Designing a minibinder against a DUF72 protein

The target is a DUF72 domain-containing protein from Paenibacillus.

Target sequence: MARGNTMVPFGYEEEPPAQRGTLLIFETFEDWSEDELGLIEAIADQRKFRKVVFYPQHEESLKRMGIPCASPYHKRVKLLEELLRDMPVERYTVDTWEGKRKKYTPVDTSLRFLTEKFASPYFVMMNDRYAAEFAGYKGFDEWIRKVRLLVWKRFGVPLPGKLLAYGDRLDFIGEKGESVEV

Starting binder sequence: GLTAAEWRAAAEEILRQFDNFPSFDEDEEEGGLSEEERARREAEFEALLELFFEVMRRLREAEEEERRRRGQ

Here is the predicted structure of the unmutated complex.
């Protein structure tokens, strides 16, 4: 053997030297400011994400999930683009695919599109309110095995046991972007 | 069949078509489109999405075949 590497024992997991992959952020973005952007920058720097995708959802999709959102899609996209104007475009992007559909887009469809468009591995970031709704989604069990979920504990929403049962697929992010426990 | 590189180019072309697809979300009036025109645009978008998923499936198959041939 050219390297002489030692086999890792069964069940042993070693922290990767650097994390690479795509961060997909599902949010309304309507109340975001430089504070929220700074949190994302810190996470991306710490975890070495190759790509960070800001994916605003259309209000018809959010309504069906029971997530409040007062601002229309185009205003949220414009605010987000202004917020990101000085960020490296090769690493930080806004994906407005959903705005070209006039109607409700199921989360399954959004995730299928994004995971075909962007390179794996996939990390999906959701705040705790959104994650609680996502855990009740019919396709949740299939998707949680395909992506890692970063749950931002933004609102103090209790997380359902169904979500917590997938603990090895979850990371929890505190209000300031730090890794936290459940 | 196409090579992985050719399928990749096809996928990139479809992504460009998504980027250029008309949007309803700017200062344009959503109510300015007839129901017929909205339905046609929606059908066009859905057809493009189905094509994209098929092209990506074919790309993965071509990539697997090319890796298999190199591994022999």
């Amino acid at each position: 053997m050219a390297r002489g590497n030692t086999m890792v024992p069964f069940g042993y997991e070693e922290e990767p030297p650097a994390q690479r992959g795509t961060l997909l952020i599902f949010e309304t973005f309507e109340d975001w400011s430089e504070d929220e952007l700074g949190l994302i920058e810190a996470i991306a720097d710490q975890r070495k994400f190759r790509k960070v995708v800001f994916y605003p959802q259309h209000e018809e999709s959010l309504k069906r999930m029971g997530i409040p959102c007062a601002s229309p899609y185009h205003k949220r996209v414009k605010l987000l683009e202004e917020l990101l104007r000085d960020m490296p475009v090769e690493r930080y992007t806004v994906d407005t695919w959903e705005g070209k559909r006039k109607k409700y887009t199921p989360v399954d469809t959004s995730l299928r599109f994004l995971t075909e468009k962007f390179a794996s591995p996939y990390f999906v970031m959701m705040n705790d309110r959104y994650a609680a709704e996502f855990a009740g989604y019919k396709g949740f069990d299939e998707w949680i095995r395909k992506v890692r979920l970063l749950v931002w504990k933004r609102f103090g929403v209790p997380l359902p046991g169904k979500l917590l049962a997938y603990g090895d697929r979850l990371d929890f992010i505190g209000e300031k972007g730090e890794s936290v426990e459940v | 069949g196409l090579t992985a590189a050719e399928w990749r180019a096809a996928a990139e072309e479809i992504l460009r078509q998504f980027d250029n697809f008309p949007s309803f979300d700017e200062d344009e009036e959503e109510g300015g489109l007839s129901e017929e025109e909205r339905a046609r645009r929606e059908a066009e978008f859905e057809a493009l999405l189905e094509l994209f998923f098929e092209v990506m499936r074919r790309l993965r198959e071509a990539e697997e075949e090319e890796r298999r041939r190199r591994g022999q």

All structures and effects described here are predictions from a structural model, plausible but untested by experiment.

What does M56K, in the binder's third helix, do to the starting design? It is predicted to stabilize the complex. Met56 rests against the target's Glu116, and lysine keeps that contact while adding a hydrogen bond to the Glu116 backbone. Its amino group, a donor that methionine lacks, may account for the gain. This mutant becomes the parent, the design on which further edits are made and judged.

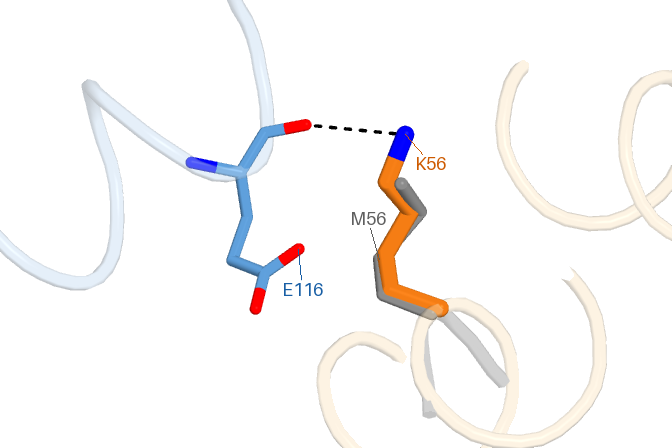
M56K beside the target's Glu116, with the old side chain in gray, the new one in orange and the target residue in blue. The close-ups each come from a single predicted structure, whose polar contacts are dashed; only those that persist from model to model count as bonds in the text.

How does D19Y+E42Y, with tyrosines in the first and third helices, compare with the parent? Predicted affinity falls sharply. Tyr19 reaches the target's Asp95, Trp97 and Lys117, but binder positions 18 and 19 lose their backbone hydrogen bonds to the target's Lys100. Tyr42 lies against the target's Lys102, as Glu42 did. The weaker hold on Lys100 may be the cost, though neither edit can be blamed alone.

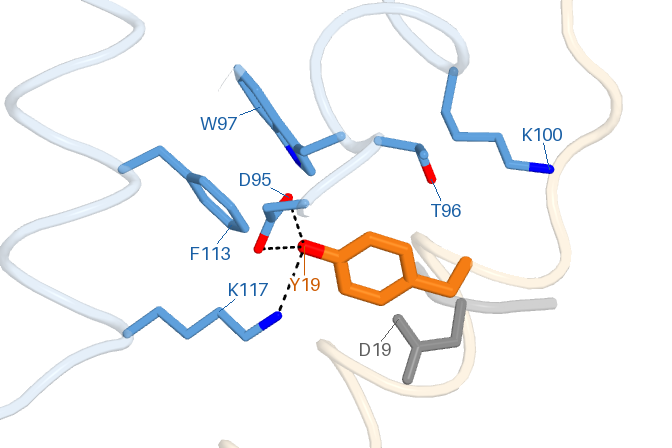
D19Y with the target's Asp95, Thr96, Trp97, Lys100, Phe113 and Lys117.

What follows from L15F+F18Q in the first helix? The pair is predicted to destabilize the complex severely. In the parent, Leu15 sits against the target's Phe113 and Lys117, and Phe18 against its Trp97 and Phe113. The mutant cannot be placed reliably on the target, so its contacts are unknown. Enlarging one side chain while making the other polar plausibly spoils the fit to this aromatic patch.

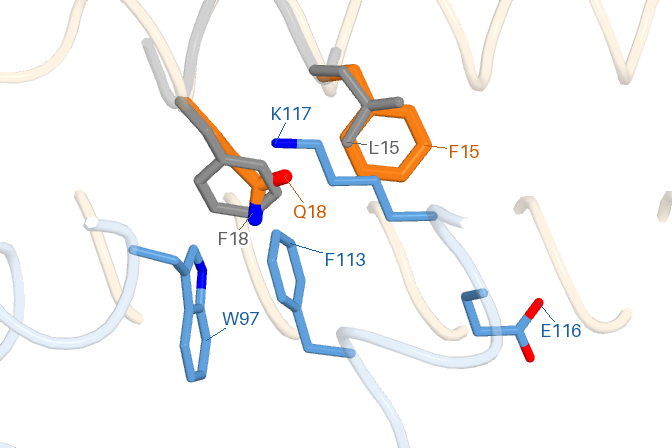
L15F+F18Q with the target's Trp97, Phe113, Glu116 and Lys117.

And what of L15D by itself? There is a large fall in predicted affinity. Asp15 loses the target's Phe113 and only grazes its Lys117. New contacts elsewhere, including a salt bridge from the binder's Asp19 to Lys117, do not compensate. A short, charged side chain is probably a poor cover for an aromatic ring, and the parent keeps Leu15.

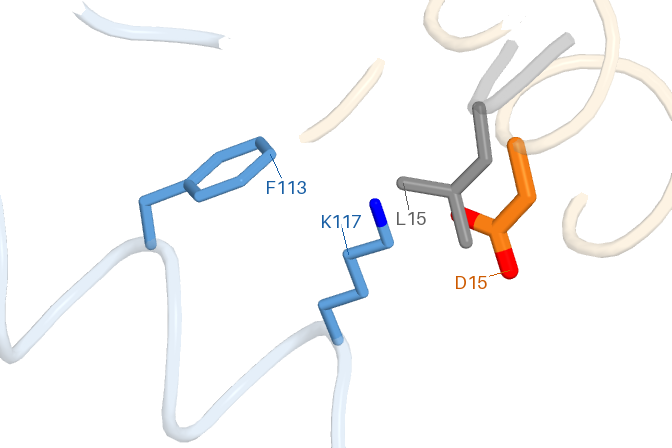
L15D with the target's Phe113 and Lys117.

What happens with S23F, in the loop after the first helix? Predicted affinity rises. Ser23 hardly reaches the target's Gly99 and Lys100, whereas phenylalanine settles against both and against Tyr73, His74, Val77 and Thr96. The binder's neighboring Phe24 also gains a hydrogen bond between its backbone and that of Gly99. The ring appears to fill a site that serine leaves open, and S23F joins M56K in the parent.

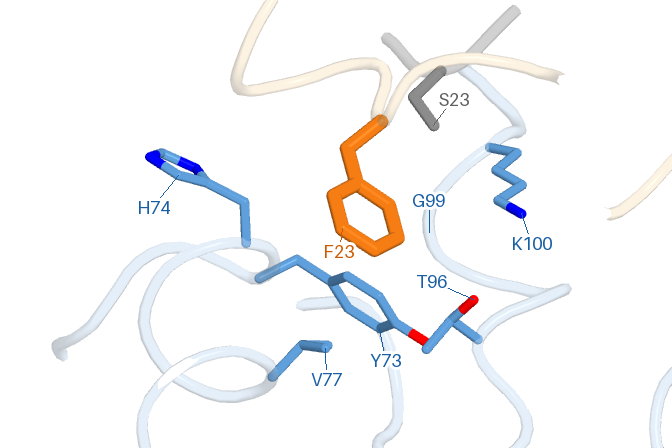
S23F among the target's Tyr73, His74, Val77, Thr96, Gly99 and Lys100.

How does F21M fare in the same loop? Predicted affinity stays about level. Methionine lies along the target's Lys100 as phenylalanine did, and its backbone forms a hydrogen bond to that residue. Either nonpolar side chain seems able to cover the lysine's hydrocarbon stem. The parent retains Phe21.

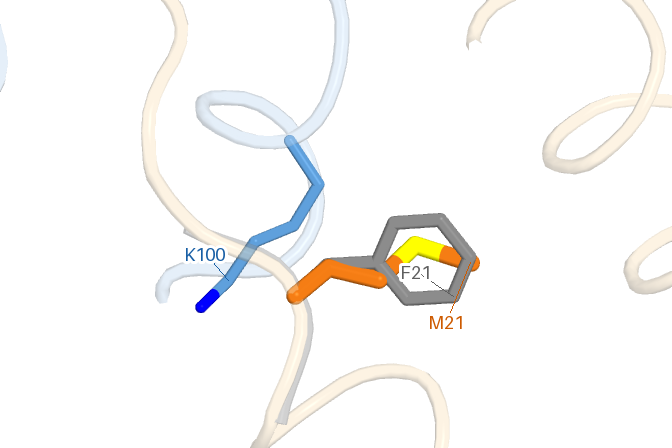
F21M beside the target's Lys100.

What does D25S do in the second helix? It leaves predicted stability essentially unchanged and is not kept. Asp25 touches the target's Tyr73 and His74 and hydrogen-bonds to them, but sits near the negative charge of its Glu59. Serine removes that repulsion while keeping, of those contacts, only hydrogen bonding to His74, so gain and loss may cancel.

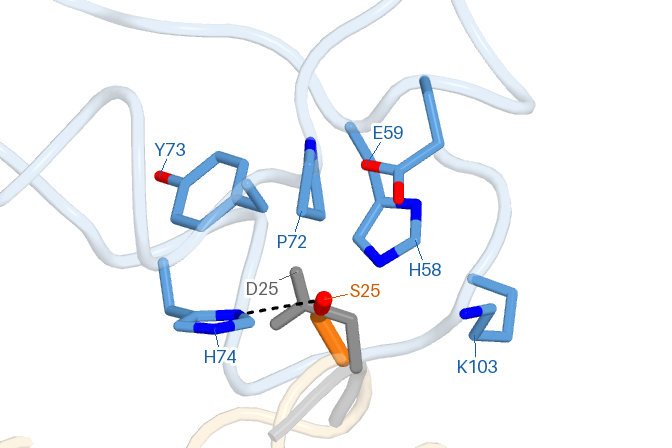
D25S with the target's His58, Glu59, Pro72, Tyr73, His74 and Lys103.

What if K56M restores the original methionine in this parent? Predicted affinity hardly moves. The hydrogen bond to the backbone of the target's Glu116 disappears while the packing remains, suggesting that the bond matters little in this setting. Lys56 stays.

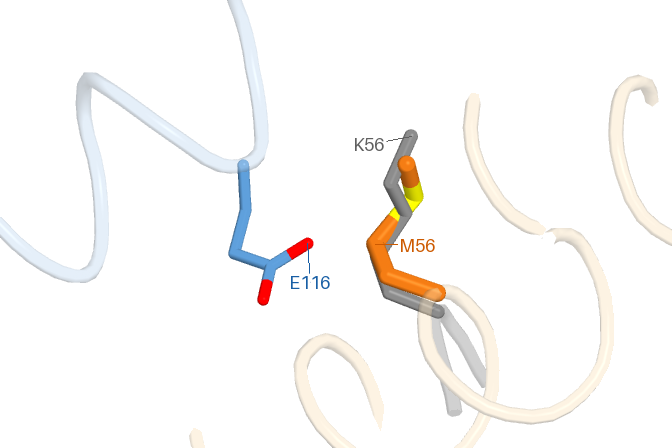
K56M beside the target's Glu116.

How does the complex respond to F24M+D25S? Its predicted stability is about the same. Met24 preserves the backbone hydrogen bond to the target's Gly99 but leans on Lys100 instead of Arg101 and Lys102, and Ser25 makes no lasting contact. A bond made through the backbone may explain why position 24 tolerates the swap. Neither edit is adopted here.

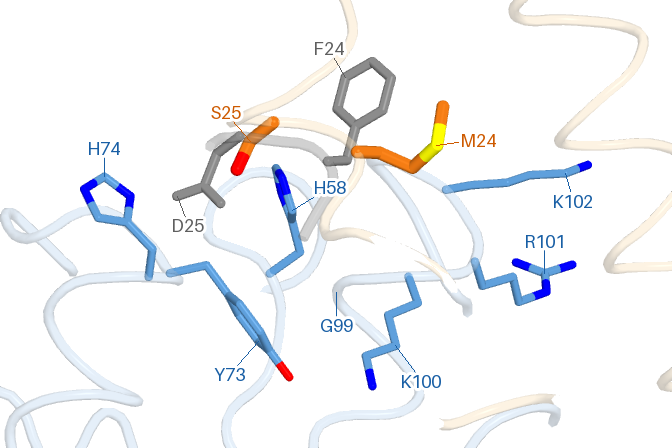
F24M+D25S with the target's His58, Tyr73, His74 and Gly99 through Lys102.

What comes of D25S+R38E, which pairs the serine with a charge reversal in the third helix? This mutant is predicted to stabilize the complex. Arg38 has no steady partner in the parent, while Glu38 forms a salt bridge with the target's Lys102. Ser25 touches the target's Pro72 and Tyr73 and hydrogen-bonds to His74, without the repulsion from Glu59. The binder also gains a salt bridge from Glu42 to the target's Arg101, and a backbone hydrogen bond from Phe21 to the target's Lys100.

Since D25S alone makes little difference to the same parent, the gain probably depends on placing an acid by the target's positively charged loop, though R38E may need the serine as well. Both edits pass into the parent.

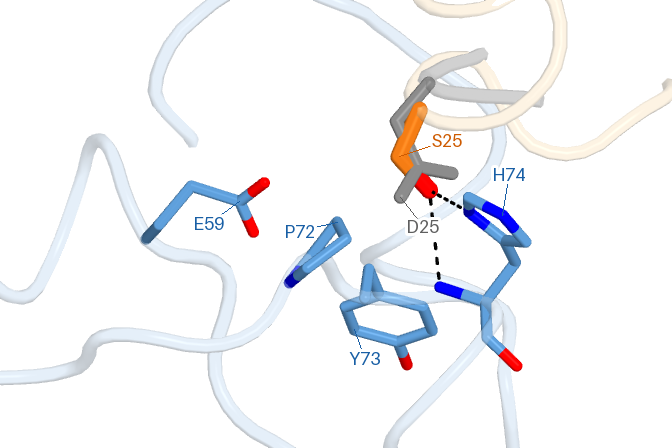
D25S, from D25S+R38E, with the target's Glu59, Pro72, Tyr73 and His74.

What is the effect of lengthening a first-helix acid with D19E? Predicted affinity holds roughly steady. Asp19 only brushes the target's Lys100, while Glu19 makes a backbone hydrogen bond to it. That bond brings no evident benefit, and Asp19 remains.

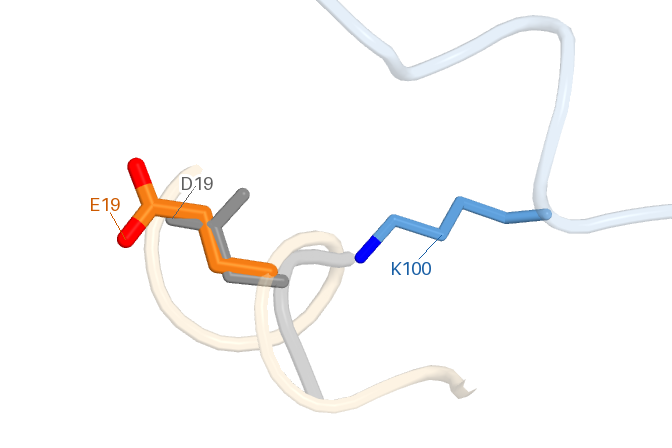
D19E beside the target's Lys100.

How does a larger ring, F45W, fare in the third helix? The complex is predicted to be about as stable as before. Tryptophan meets the same target residues as phenylalanine, namely Trp97, Lys100 and Arg101. The site seems to accept either ring, and the parent keeps Phe45.

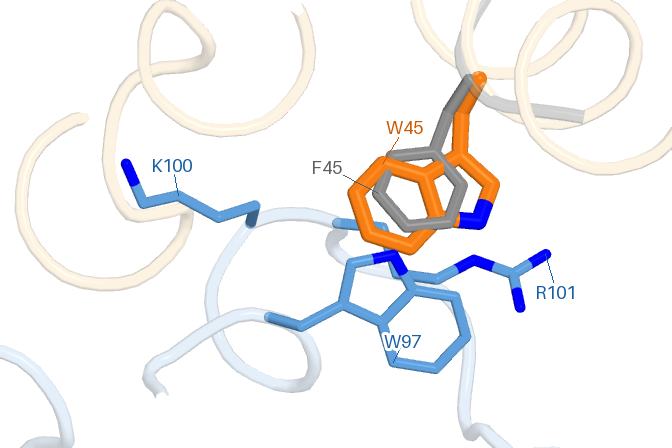
F45W with the target's Trp97, Lys100 and Arg101.

What about shortening the adjacent acid with E46D? Predicted affinity falls, so Glu46 stays. Both acids form salt bridges with the target's Arg101 and Lys103, so the local contacts do not explain the result. Elsewhere, the binder's Ser25 loses its hydrogen bonds to the target's His74, and the backbone bond to the target's Lys100 moves from Phe21 to Phe18. The shorter side chain may pull the binder out of position.

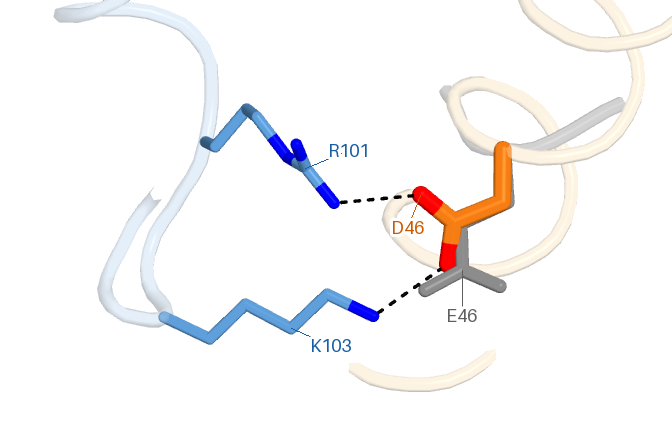
E46D with the target's Arg101 and Lys103.

What does an acid do in the binder's loop, as in F21D? It is predicted to destabilize the complex and is dropped. Despite its opposite charge, Asp21 scarcely contacts the target's Lys100, and the binder's Phe23 comes away from the target's Tyr73, His74 and Val77. As methionine is tolerated here, nonpolar bulk at position 21 probably helps seat the loop.

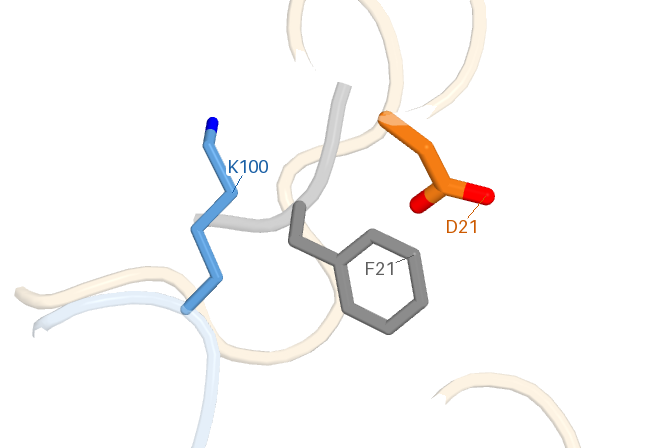
F21D beside the target's Lys100.

Where does E28I, in the second helix, leave the design? Predicted affinity drops, and the parent stands. Glu28 only skims the target's Lys102, and isoleucine finds no steady contact, so direct contacts explain little. The binder's Ser25 and Glu29 lose some hydrogen bonding to the target's His74, which suggests an indirect effect on how this helix sits.

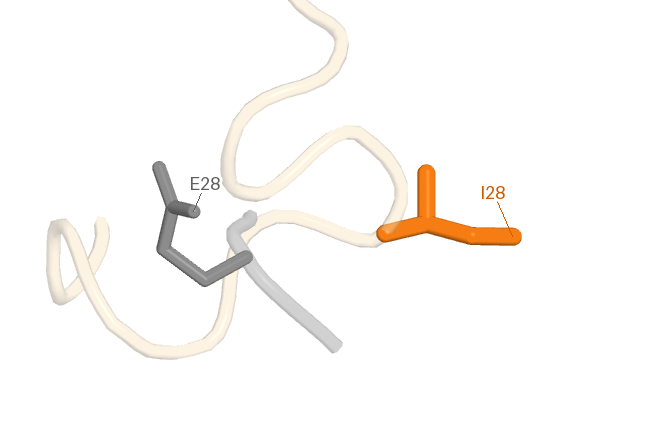
E28I, with the old binder laid onto the new pose and no target residue close enough to draw.

What does K56M do in a parent that also carries D25S+R38E? Here it is predicted to destabilize the complex. Methionine again touches the target's Glu116 without the hydrogen bond, but now the binder shifts. Its Ser25 loses the bonds to the target's His74, and new contacts, such as a salt bridge from its Asp19 to the target's Lys100, do not make up the difference. Lys56 is kept, though its value appears to depend on the rest of the binder.

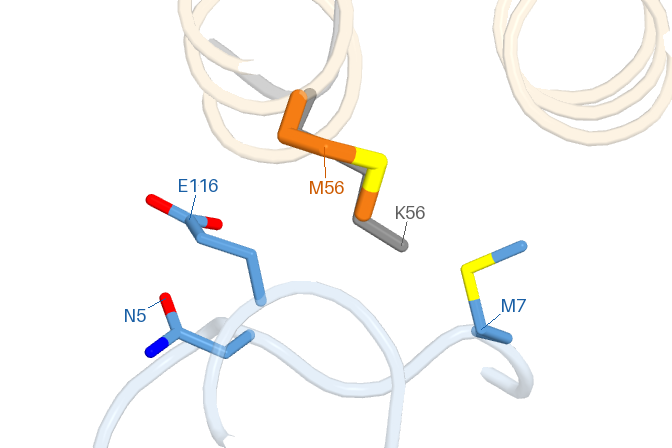
K56M with the target's Asn5, Met7 and Glu116.

The best design overall is S23F+D25S+R38E+M56K, with a confidently modelled interface and a predicted affinity far above that of the start.

Final binder sequence: GLTAAEWRAAAEEILRQFDNFPFFSEDEEEGGLSEEEEARREAEFEALLELFFEVKRRLREAEEEERRRRGQ

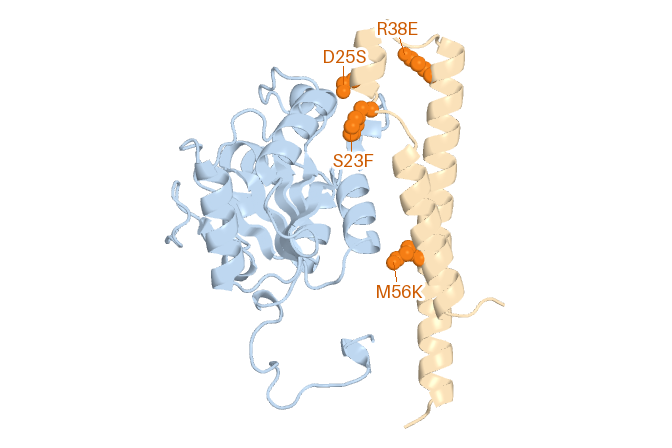
The whole final complex, with the target in pale blue, the binder in pale orange and the side chains that differ from the start as orange spheres.

Against this target, the predictions favor a binder that covers Trp97 and Phe113 with nonpolar side chains, here Leu15, Phe18, Phe45, Leu49, Phe52 and Phe53, with tryptophan also acceptable at 45. In the binder's loop, they favor phenylalanine at 23, against the target's Tyr73, His74 and Val77, and phenylalanine or methionine at 21, along the target's Lys100.

Around these contacts, they favor complementary charges. The binder's Glu38, Glu42 and Glu46 face the target's Arg101 to Lys103, while its Lys56 and Arg60 meet the target's Glu116. Alongside Glu38, a small neutral serine at 25 suits the target's His74. The predictions argue against acids at binder positions 15 and 21, a shorter acid at 46, isoleucine at 28, and the pairs L15F+F18Q and D19Y+E42Y.